Client: The target is the exodeoxyribonuclease 7 small subunit: MNMTENANTADVSGYSFEKAVAELESIVARLERGDVALDESIAIYERGEALKKHCETLLNAAEKRIEKIRLDRAGKPQGVEPLDGE

The starting design is a 92-residue minibinder: SEEEERRASGKRLIKTAIRLFRRARRSGASPRMLLPYISVILIALKIVKEALENEEDPEEEVEEMLERFEEAAESGDPEAAQRFVRRIERRR

Here is the predicted structure of the unmutated complex.
């Protein structure tokens, strides 16, 4: 009862998108090995849902920024983000 | 035993969902497109867990879900896979 479930539900709000995806992939690897007990699978499901929701939040925010840039581009030839890594 | 067979079946089903995710990643799917694949893995885990708790075989339910998910993902509508996942999550 000490910290395993608390660690699995730890706050992910500060994670970058890359960190959240990397942890989701780590969860996938653990599931693929089949070393997950039933009790542990509940905690893994909860952690995975939290990470997924965080990823969605970050992507939604990025989409709003992109839409703002598109509206600005309709009126101006500047303020664009580099798309090809120039 | 029957319980051991159901657990082995559940593991195979989860690995199948994982292969779909890994194939999409290797094909260059964007982060937005990968999230429904992760959702499907998590949903499959939940179905398998609930089936084992109820002493049921999860195979048909998970296989049907994965088949329909793949159809949505390959439909040419980039939002179809996300809508499918959201519909399943609502039922579960």
């Amino acid at each position: 009862m000490n910290m395993t479930e608390n660690a699995n539900t730890a706050d992910v709000s500060g994670y970058s998108f890359e960190k959240a995806v990397a942890e989701l992939e780590s969860i996938v690897a653990r599931l693929e090995r089949g070393d997950v007990a039933l009790d542990e699978s509940i905690a893994i499901y909860e952690r995975g849902e939290a990470l997924k929701k965080h990823c969605e939040t970050l992507l939604n925010a990025a989409e709003k920024r992109i839409e703002k840039i598109r509206l600005d581009r309709a009126g101006k030839p500047q303020g664009v983000e580099p798309l090809d890594g120039e | 035993s029957e319980e051991e067979e159901r657990r082995a079946s559940g593991k195979r089903l989860i690995k199948t969902a994982i292969r779909l995710f890994r194939r999409a990643r290797r094909s260059g799917a964007s982060p937005r497109m990968l999230l429904p694949y992760i959702s499907v893995i998590l949903i499959a885990l939940k179905i398998v867990k609930e089936a084992l708790e109820n002493e049921e075989d999860p195979e048909e339910e998970v296989e049907e879900m994965l088949e329909r998910f793949e159809e949505a993902a390959e439909s040419g509508d980039p939002e179809a896979a996300q809508r499918f996942v959201r519909r399943i999550e609502r039922r579960r």

Where do they meet?

Consultant: The binder's first helix lies against target Val28, Leu31 and Glu32. Its second runs along a helical surface that includes target Leu38, Tyr45, Gly48, Lys52 and Leu59, and its fourth also reaches Lys52. These interfaces are computer models, and every binding effect is predicted from them rather than measured.

Client: The first trial is L45K, in the second helix, where binder Leu45 rests on target Leu31 and Tyr45. True or false: it would boost affinity.

Consultant: False; predicted affinity stays about level. Lysine keeps the Leu31 contact and loses Tyr45, while binder Ile41 picks up target Val28. Its long carbon chain probably stands in for part of the leucine. The starting design remains the current lead.

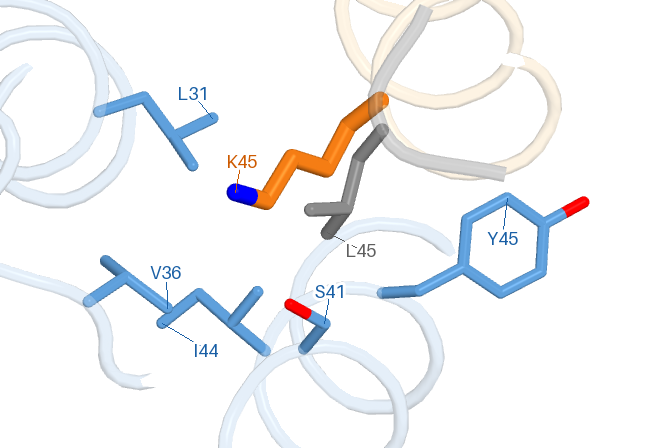
L45K near target Leu31 and Tyr45, with the old side chain gray, the new one orange and target residues blue. These views use one predicted model apiece and draw its polar contacts as dashes; the text counts only contacts that most of the models share.

Client: In the same helix, binder Ser39 hydrogen-bonds to target Lys52, and Glu53 grazes target Leu38. Might a variant with S39K and E53D bind more poorly?

Consultant: Yes, poorer binding is expected, and the pair is dropped. No reliable bound arrangement emerges. A lysine beside target Lys52 could be repelled, but neither mutation is tested alone.

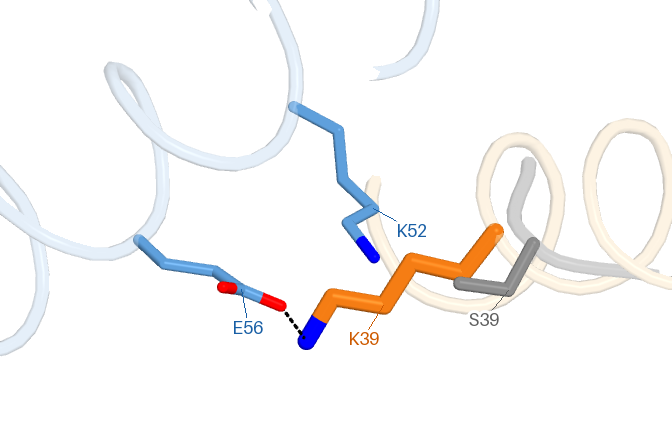
S39K with target Lys52 and Glu56.

Client: Binder Ser9, in the first helix, has no consistent target contact. What happens if we go with S9R?

Consultant: Nothing really; predicted binding is roughly unchanged. Arginine finds no lasting partner either, presumably because it sits too far from the target. Ser9 stays.

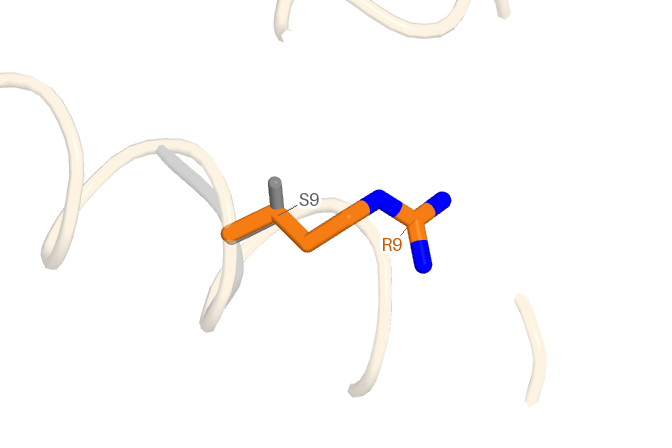
S9R, with the old binder laid onto the new pose and no target residue near enough to draw.

Client: Binder Phe21, also in the first helix, brushes target Glu25. Identify the impact of F21H.

Consultant: Computed binding strength is essentially unaffected, so Phe21 stays. Histidine lies against Glu25 and hydrogen-bonds to it, but other shifts may offset that, including a lost hydrogen bond between binder Arg32 and target Asn60.

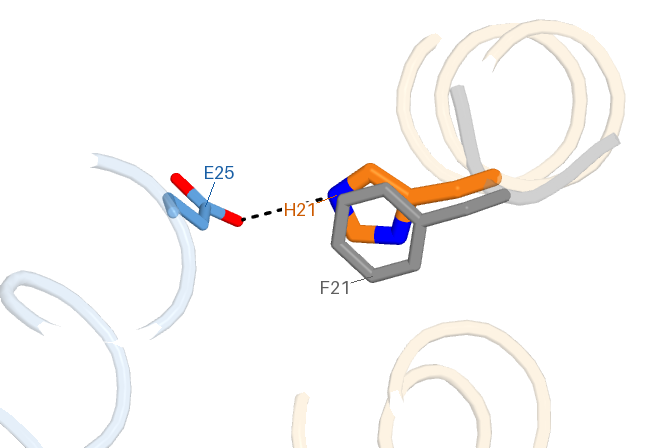
F21H beside target Glu25.

Client: Binder Leu45 touches target Leu31 and Tyr45, and binder Glu53 just reaches target Leu38. If the current lead acquires L45M and E53Q, which direction would binding move?

Consultant: Probably nowhere; the prediction stays flat, and neither is kept. Methionine contacts target Leu31 and Ile44, while glutamine has no regular partner. Exchanging one hydrophobic contact for another may be an even trade.

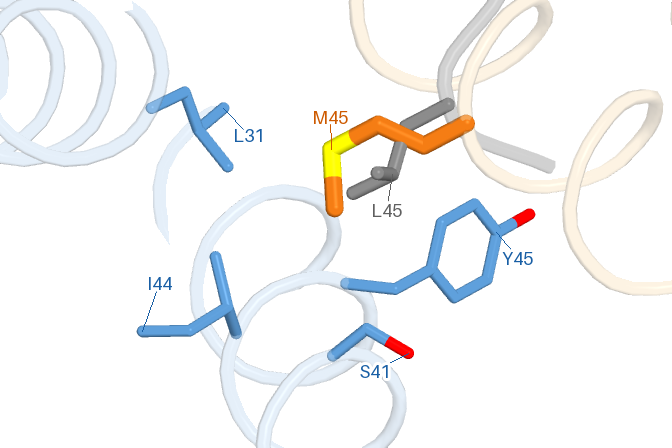
L45M among target Leu31, Ile44 and Tyr45.

Client: In the binder's first helix, Ile14 skims target Leu31 and Arg25 forms a salt bridge with target Glu25. What's the verdict on I14S with R25N?

Consultant: Unfavorable: weaker predicted binding, so both are discarded. The binder cannot be placed with confidence. Asparagine lacks the charge for that bridge, and serine removes hydrophobic bulk; either could be responsible.

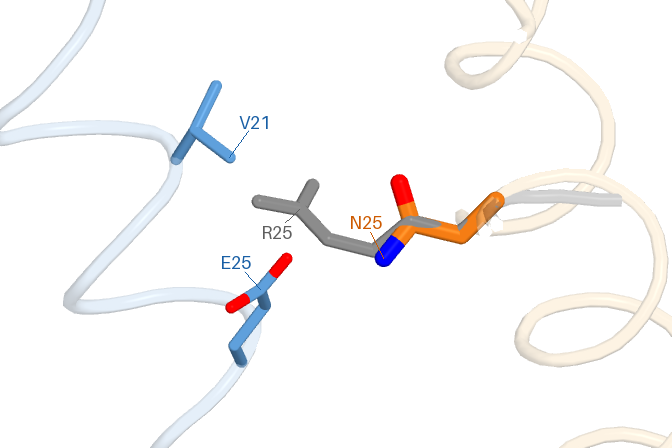
R25N near target Val21 and Glu25, with the variant laid onto the earlier design's pose.

Client: Binder Ser39 bonds to target Lys52, and Lys49, further along the second helix, leans on target Leu38. True or false: S39N with K49E would boost affinity.

Consultant: False; predicted affinity goes down, and the current lead stands. The pose is too uncertain to read contacts from. Glutamate may be ill suited beside the nonpolar Leu38, though the asparagine could also contribute.

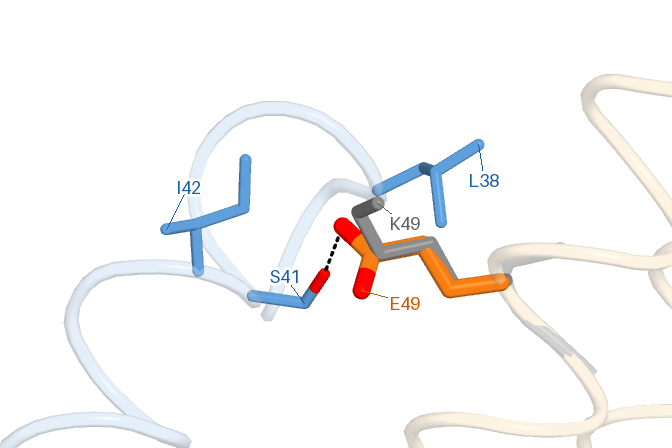
K49E near target Leu38, Ser41 and Ile42.

Client: Binder Lys15, in the first helix, lies against target Glu32, and binder Lys49 against target Leu38. Might the K15R and K49I variant bind more poorly?

Consultant: No; it is predicted to bind far better, and it becomes the current lead. Arg15 hydrogen-bonds to the backbone of target Glu32 and Arg33, while Ile49 nestles against target Leu38, Ser41 and Ile42. Arginine's broad tip can donate to neighboring carbonyls, and isoleucine suits a largely hydrophobic patch. Both plausibly help, but this trial cannot divide the credit.

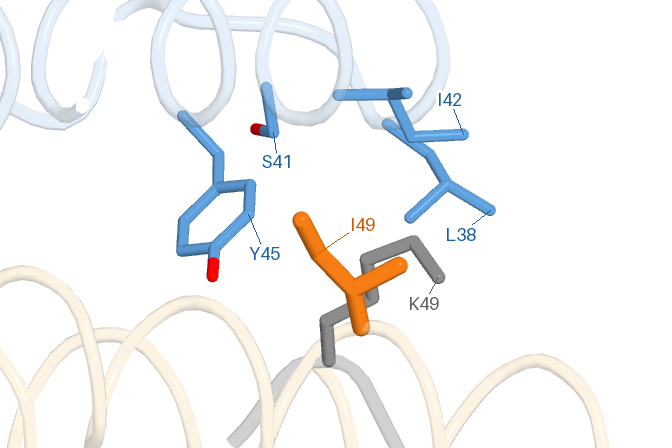
K49I with target Leu38, Ser41 and Ile42.

Client: Binder Lys11, in the first helix, touches Gly34 in a target loop and hydrogen-bonds to its backbone. What happens with K11Q?

Consultant: Predicted binding improves. Gln11 bonds instead to the backbone of target Leu31 and Glu32. The shorter, neutral amide may fit this helix end better, and it costs less to remove from water than a charge does. K11Q joins K15R and K49I in the current lead.

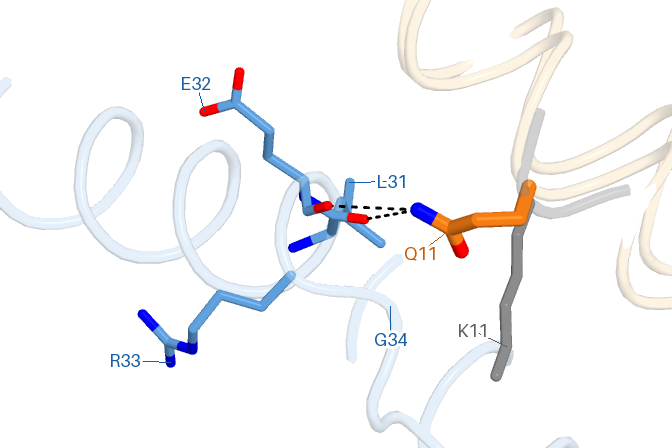
K11Q beside target Leu31, Glu32, Arg33 and Gly34.

Client: Binder Arg32, in the second helix, touches target Leu59, hydrogen-bonds to Asn60 and forms a salt bridge with Glu63. Binder Gln82, in the fourth, grazes target Glu56. Identify the impact of R32A with Q82R.

Consultant: Modelled binding strength is about the same, so neither is adopted. Ala32 retains only Leu59, and Arg82 just reaches Glu63. The polar links of Arg32 look dispensable, although repacking nearby or the new arginine may compensate.

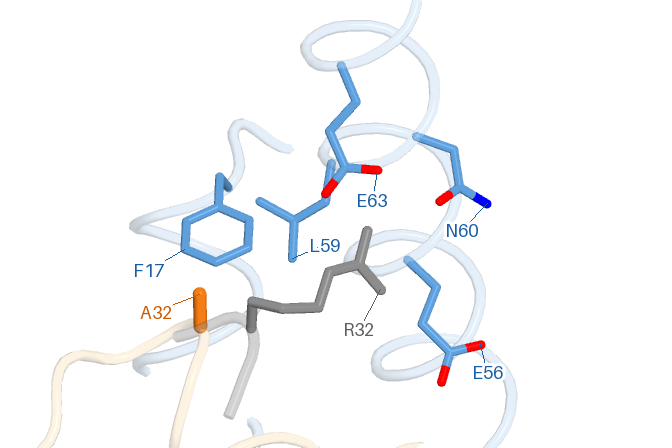
R32A with target Leu59, Asn60 and Glu63.

Client: Binder Leu42, midway along the second helix, sits against target Tyr45, Gly48, Glu49 and Lys52. Supposing the current lead acquires L42Y, which way would binding move?

Consultant: Sharply downward, by the prediction, with no dependable pose. Glycine has no side chain, so target Gly48 probably leaves a hollow that accommodates leucine but not a large aromatic ring. Leu42 stays.

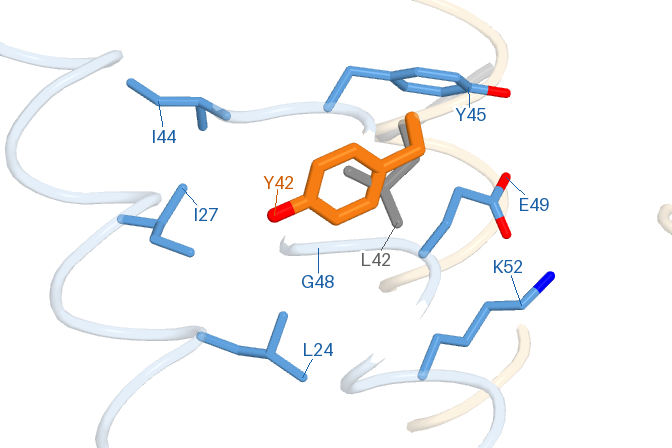
L42Y among target Tyr45, Gly48, Glu49 and Lys52.

Client: Binder Pro36, in the second helix, makes no sustained target contact. What's the binding verdict on P36N?

Consultant: Indifferent: no real change is predicted, and it isn't kept. Asparagine doesn't engage the target either. Replacing proline can regularize a helix, but no benefit shows here.

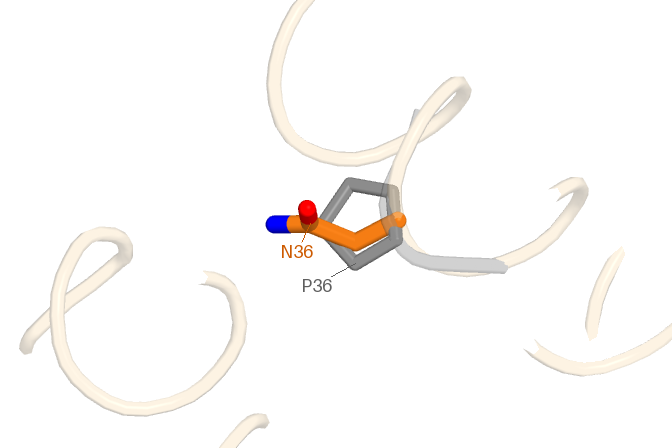
P36N, with no target residue close enough to draw.

Client: In the first helix, binder Arg7 has no stable target partner, while Arg15 rests on target Glu32 and bonds to the backbone there and at Arg33. True or false: R7E with R15K would boost affinity.

Consultant: False; computed affinity falls, and both are rejected. Glu7 stays out of contact, and Lys15 only brushes Glu32. The lost backbone bonds are the likely cause, though reversing the charge at position 7 may matter against an acidic target.

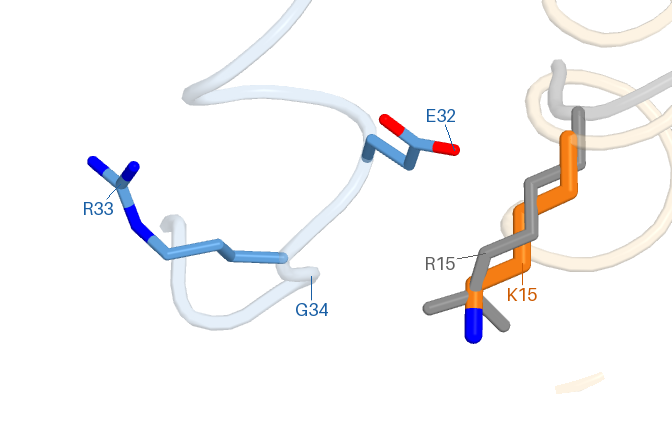
R15K near target Glu32, Arg33 and Gly34.

Client: Binder Ile18, in the first helix, contacts target Val28, Leu31 and Glu32. Might I18V bind more poorly?

Consultant: No; similar binding is expected. Valine keeps Val28 and Glu32, while binder Ile14 settles against target Leu31, perhaps covering for the smaller side chain. The current lead keeps Ile18.

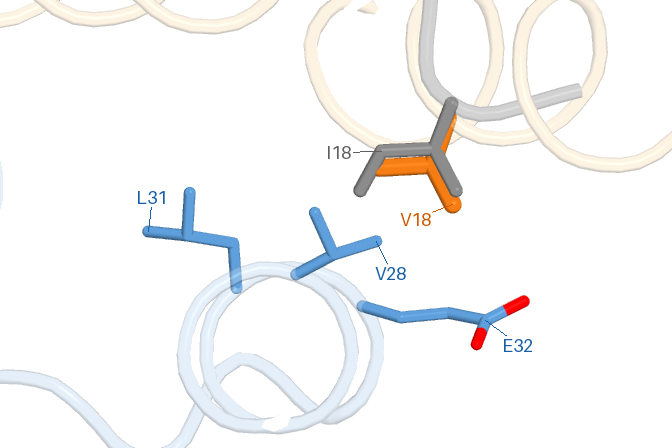
I18V with target Val28, Leu31 and Glu32.

Client: Back to binder Arg15 and its bonds to the backbone of target Glu32 and Arg33. What happens if we go with R15I alone?

Consultant: Predicted binding gets weaker, so Arg15 stays. Isoleucine still touches Glu32, but its side chain cannot hydrogen-bond. Together with the lysine result, this suggests that arginine's backbone bonds supply something that packing or positive charge alone does not.

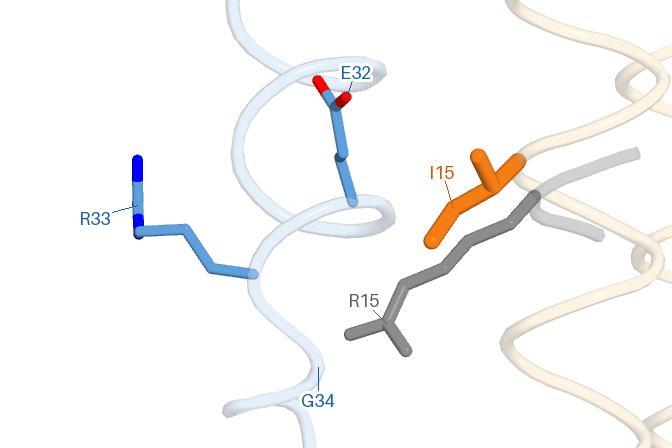
R15I beside target Glu32, Arg33 and Gly34.

Client: In the current lead, binder Phe21 makes only glancing contact with target Glu25 and Val28. Identify the impact of F21I.

Consultant: Predicted binding strength decreases greatly, and Phe21 is retained. Isoleucine has no persistent target contact, and binder Gln11 shifts a backbone bond from target Leu31 to Gly34. Those changes hardly explain so large a drop. Since histidine is tolerated in the starting design, a flat ring may support the binder's helices in a way that branched isoleucine cannot.

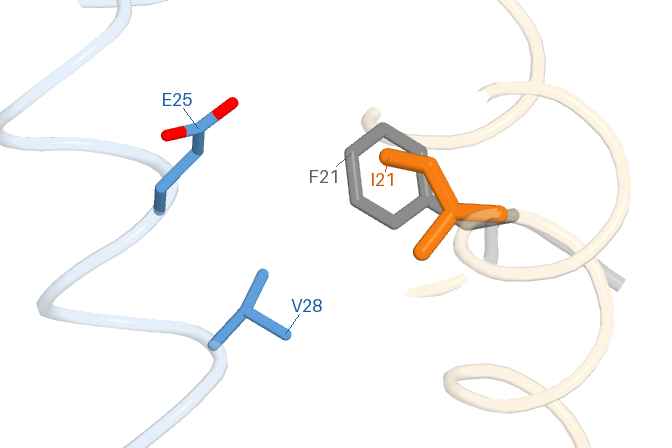
F21I near target Glu25 and Val28.

Client: Binder Arg32 engages target Leu59, Asn60 and Glu63. If the current lead acquires R32V, where would binding move?

Consultant: Probably nowhere; it stays flat in the prediction, and the mutation is set aside. Valine gives up the polar links and touches target Phe17 and Leu59. As with alanine, those links seem to add little, perhaps because water competes for them.

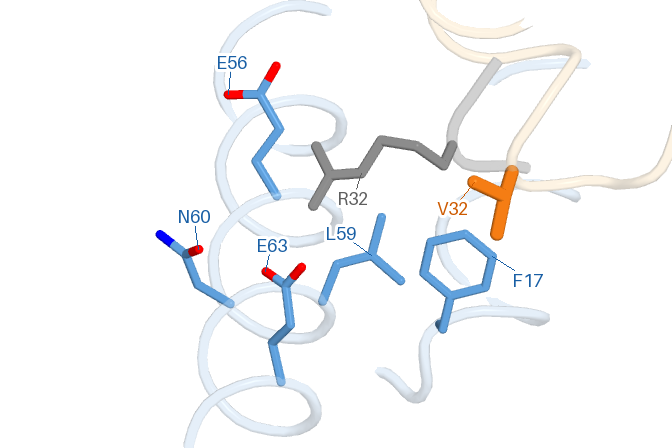
R32V with target Phe17, Leu59, Asn60 and Glu63.

Client: What's the verdict on L42I, where the binder's leucine meets target Tyr45, Gly48, Glu49 and Lys52?

Consultant: Unfavorable: much weaker predicted binding, so Leu42 stays. Isoleucine loses Tyr45 and keeps the rest. Further away, binder Ile18 loses target Leu31 and Glu32, and binder Arg15 trades its bond to target Arg33 for a salt bridge with Glu32. Branching nearer the backbone apparently changes how the whole binder sits, so shape seems to matter as well as size.

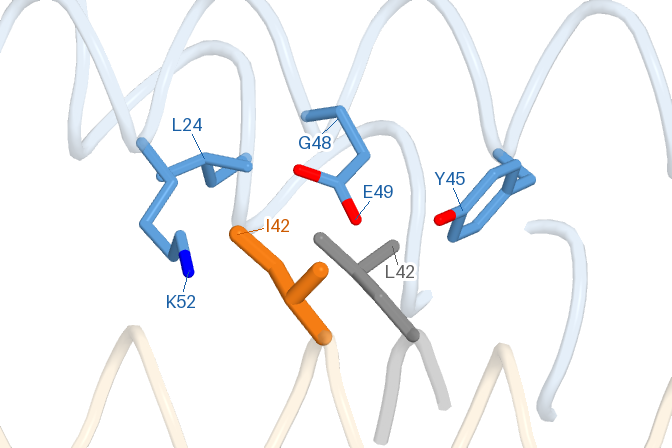
L42I among target Tyr45, Gly48, Glu49 and Lys52.

Client: In the second helix, binder Pro31 touches target Phe17, and Ser39 hydrogen-bonds to target Lys52. True or false: P31Y with S39Y would boost affinity.

Consultant: False; predicted affinity stays about level, and neither is carried forward. Tyr31 contacts target Phe17 and Val21, while Tyr39 lies along target Lys52 and Glu56, hydrogen-bonding to the latter. Binder Leu35, however, moves from target Glu56 and Leu59 to Phe17, and binder Arg32 loses its bond to target Asn60, so gains and losses may cancel.

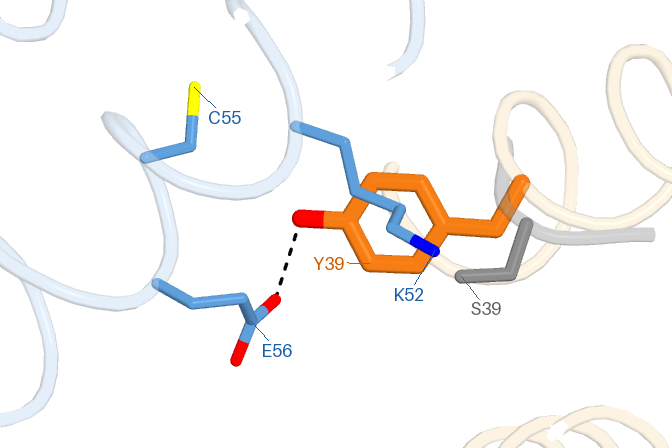
S39Y with target Lys52, Cys55 and Glu56.

Client: Which design comes out best overall?

Consultant: The one carrying K11Q, K15R and K49I. It is predicted to bind far better than the start, with a confidently modelled interface. Its sequence is: SEEEERRASGQRLIRTAIRLFRRARRSGASPRMLLPYISVILIALKIVIEALENEEDPEEEVEEMLERFEEAAESGDPEAAQRFVRRIERRR

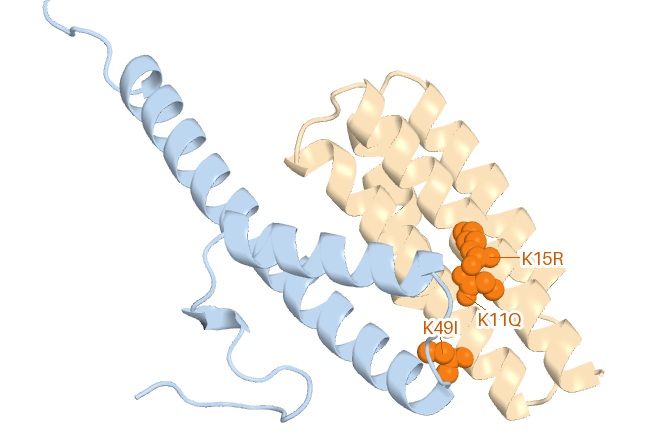
The final complex, with the target pale blue, the binder pale orange and side chains that differ from the start as orange spheres.

Client: So what does this target want from a binder?

Consultant: The predictions favor leucine at binder position 42, seated over target Gly48 and against Tyr45. They favor Gln11 and Arg15 for hydrogen bonds to the target backbone from Leu31 to Arg33, and an aromatic ring at position 21. Hydrophobic Ile49 appears to suit target Leu38 and Ile42, although it is never tested alone.

There is more latitude at binder positions 18, 32 and 45, and tyrosines at 31 and 39 are tolerated together. Changes at 9 and 36, away from the target, bring no predicted gain.

The predictions argue against tyrosine or isoleucine at 42, isoleucine at 21, and giving up Arg15. Lysine or asparagine at 39, glutamate at 49, and the loss of Ile14 or Arg25 also call for caution, though that evidence comes only from paired mutations.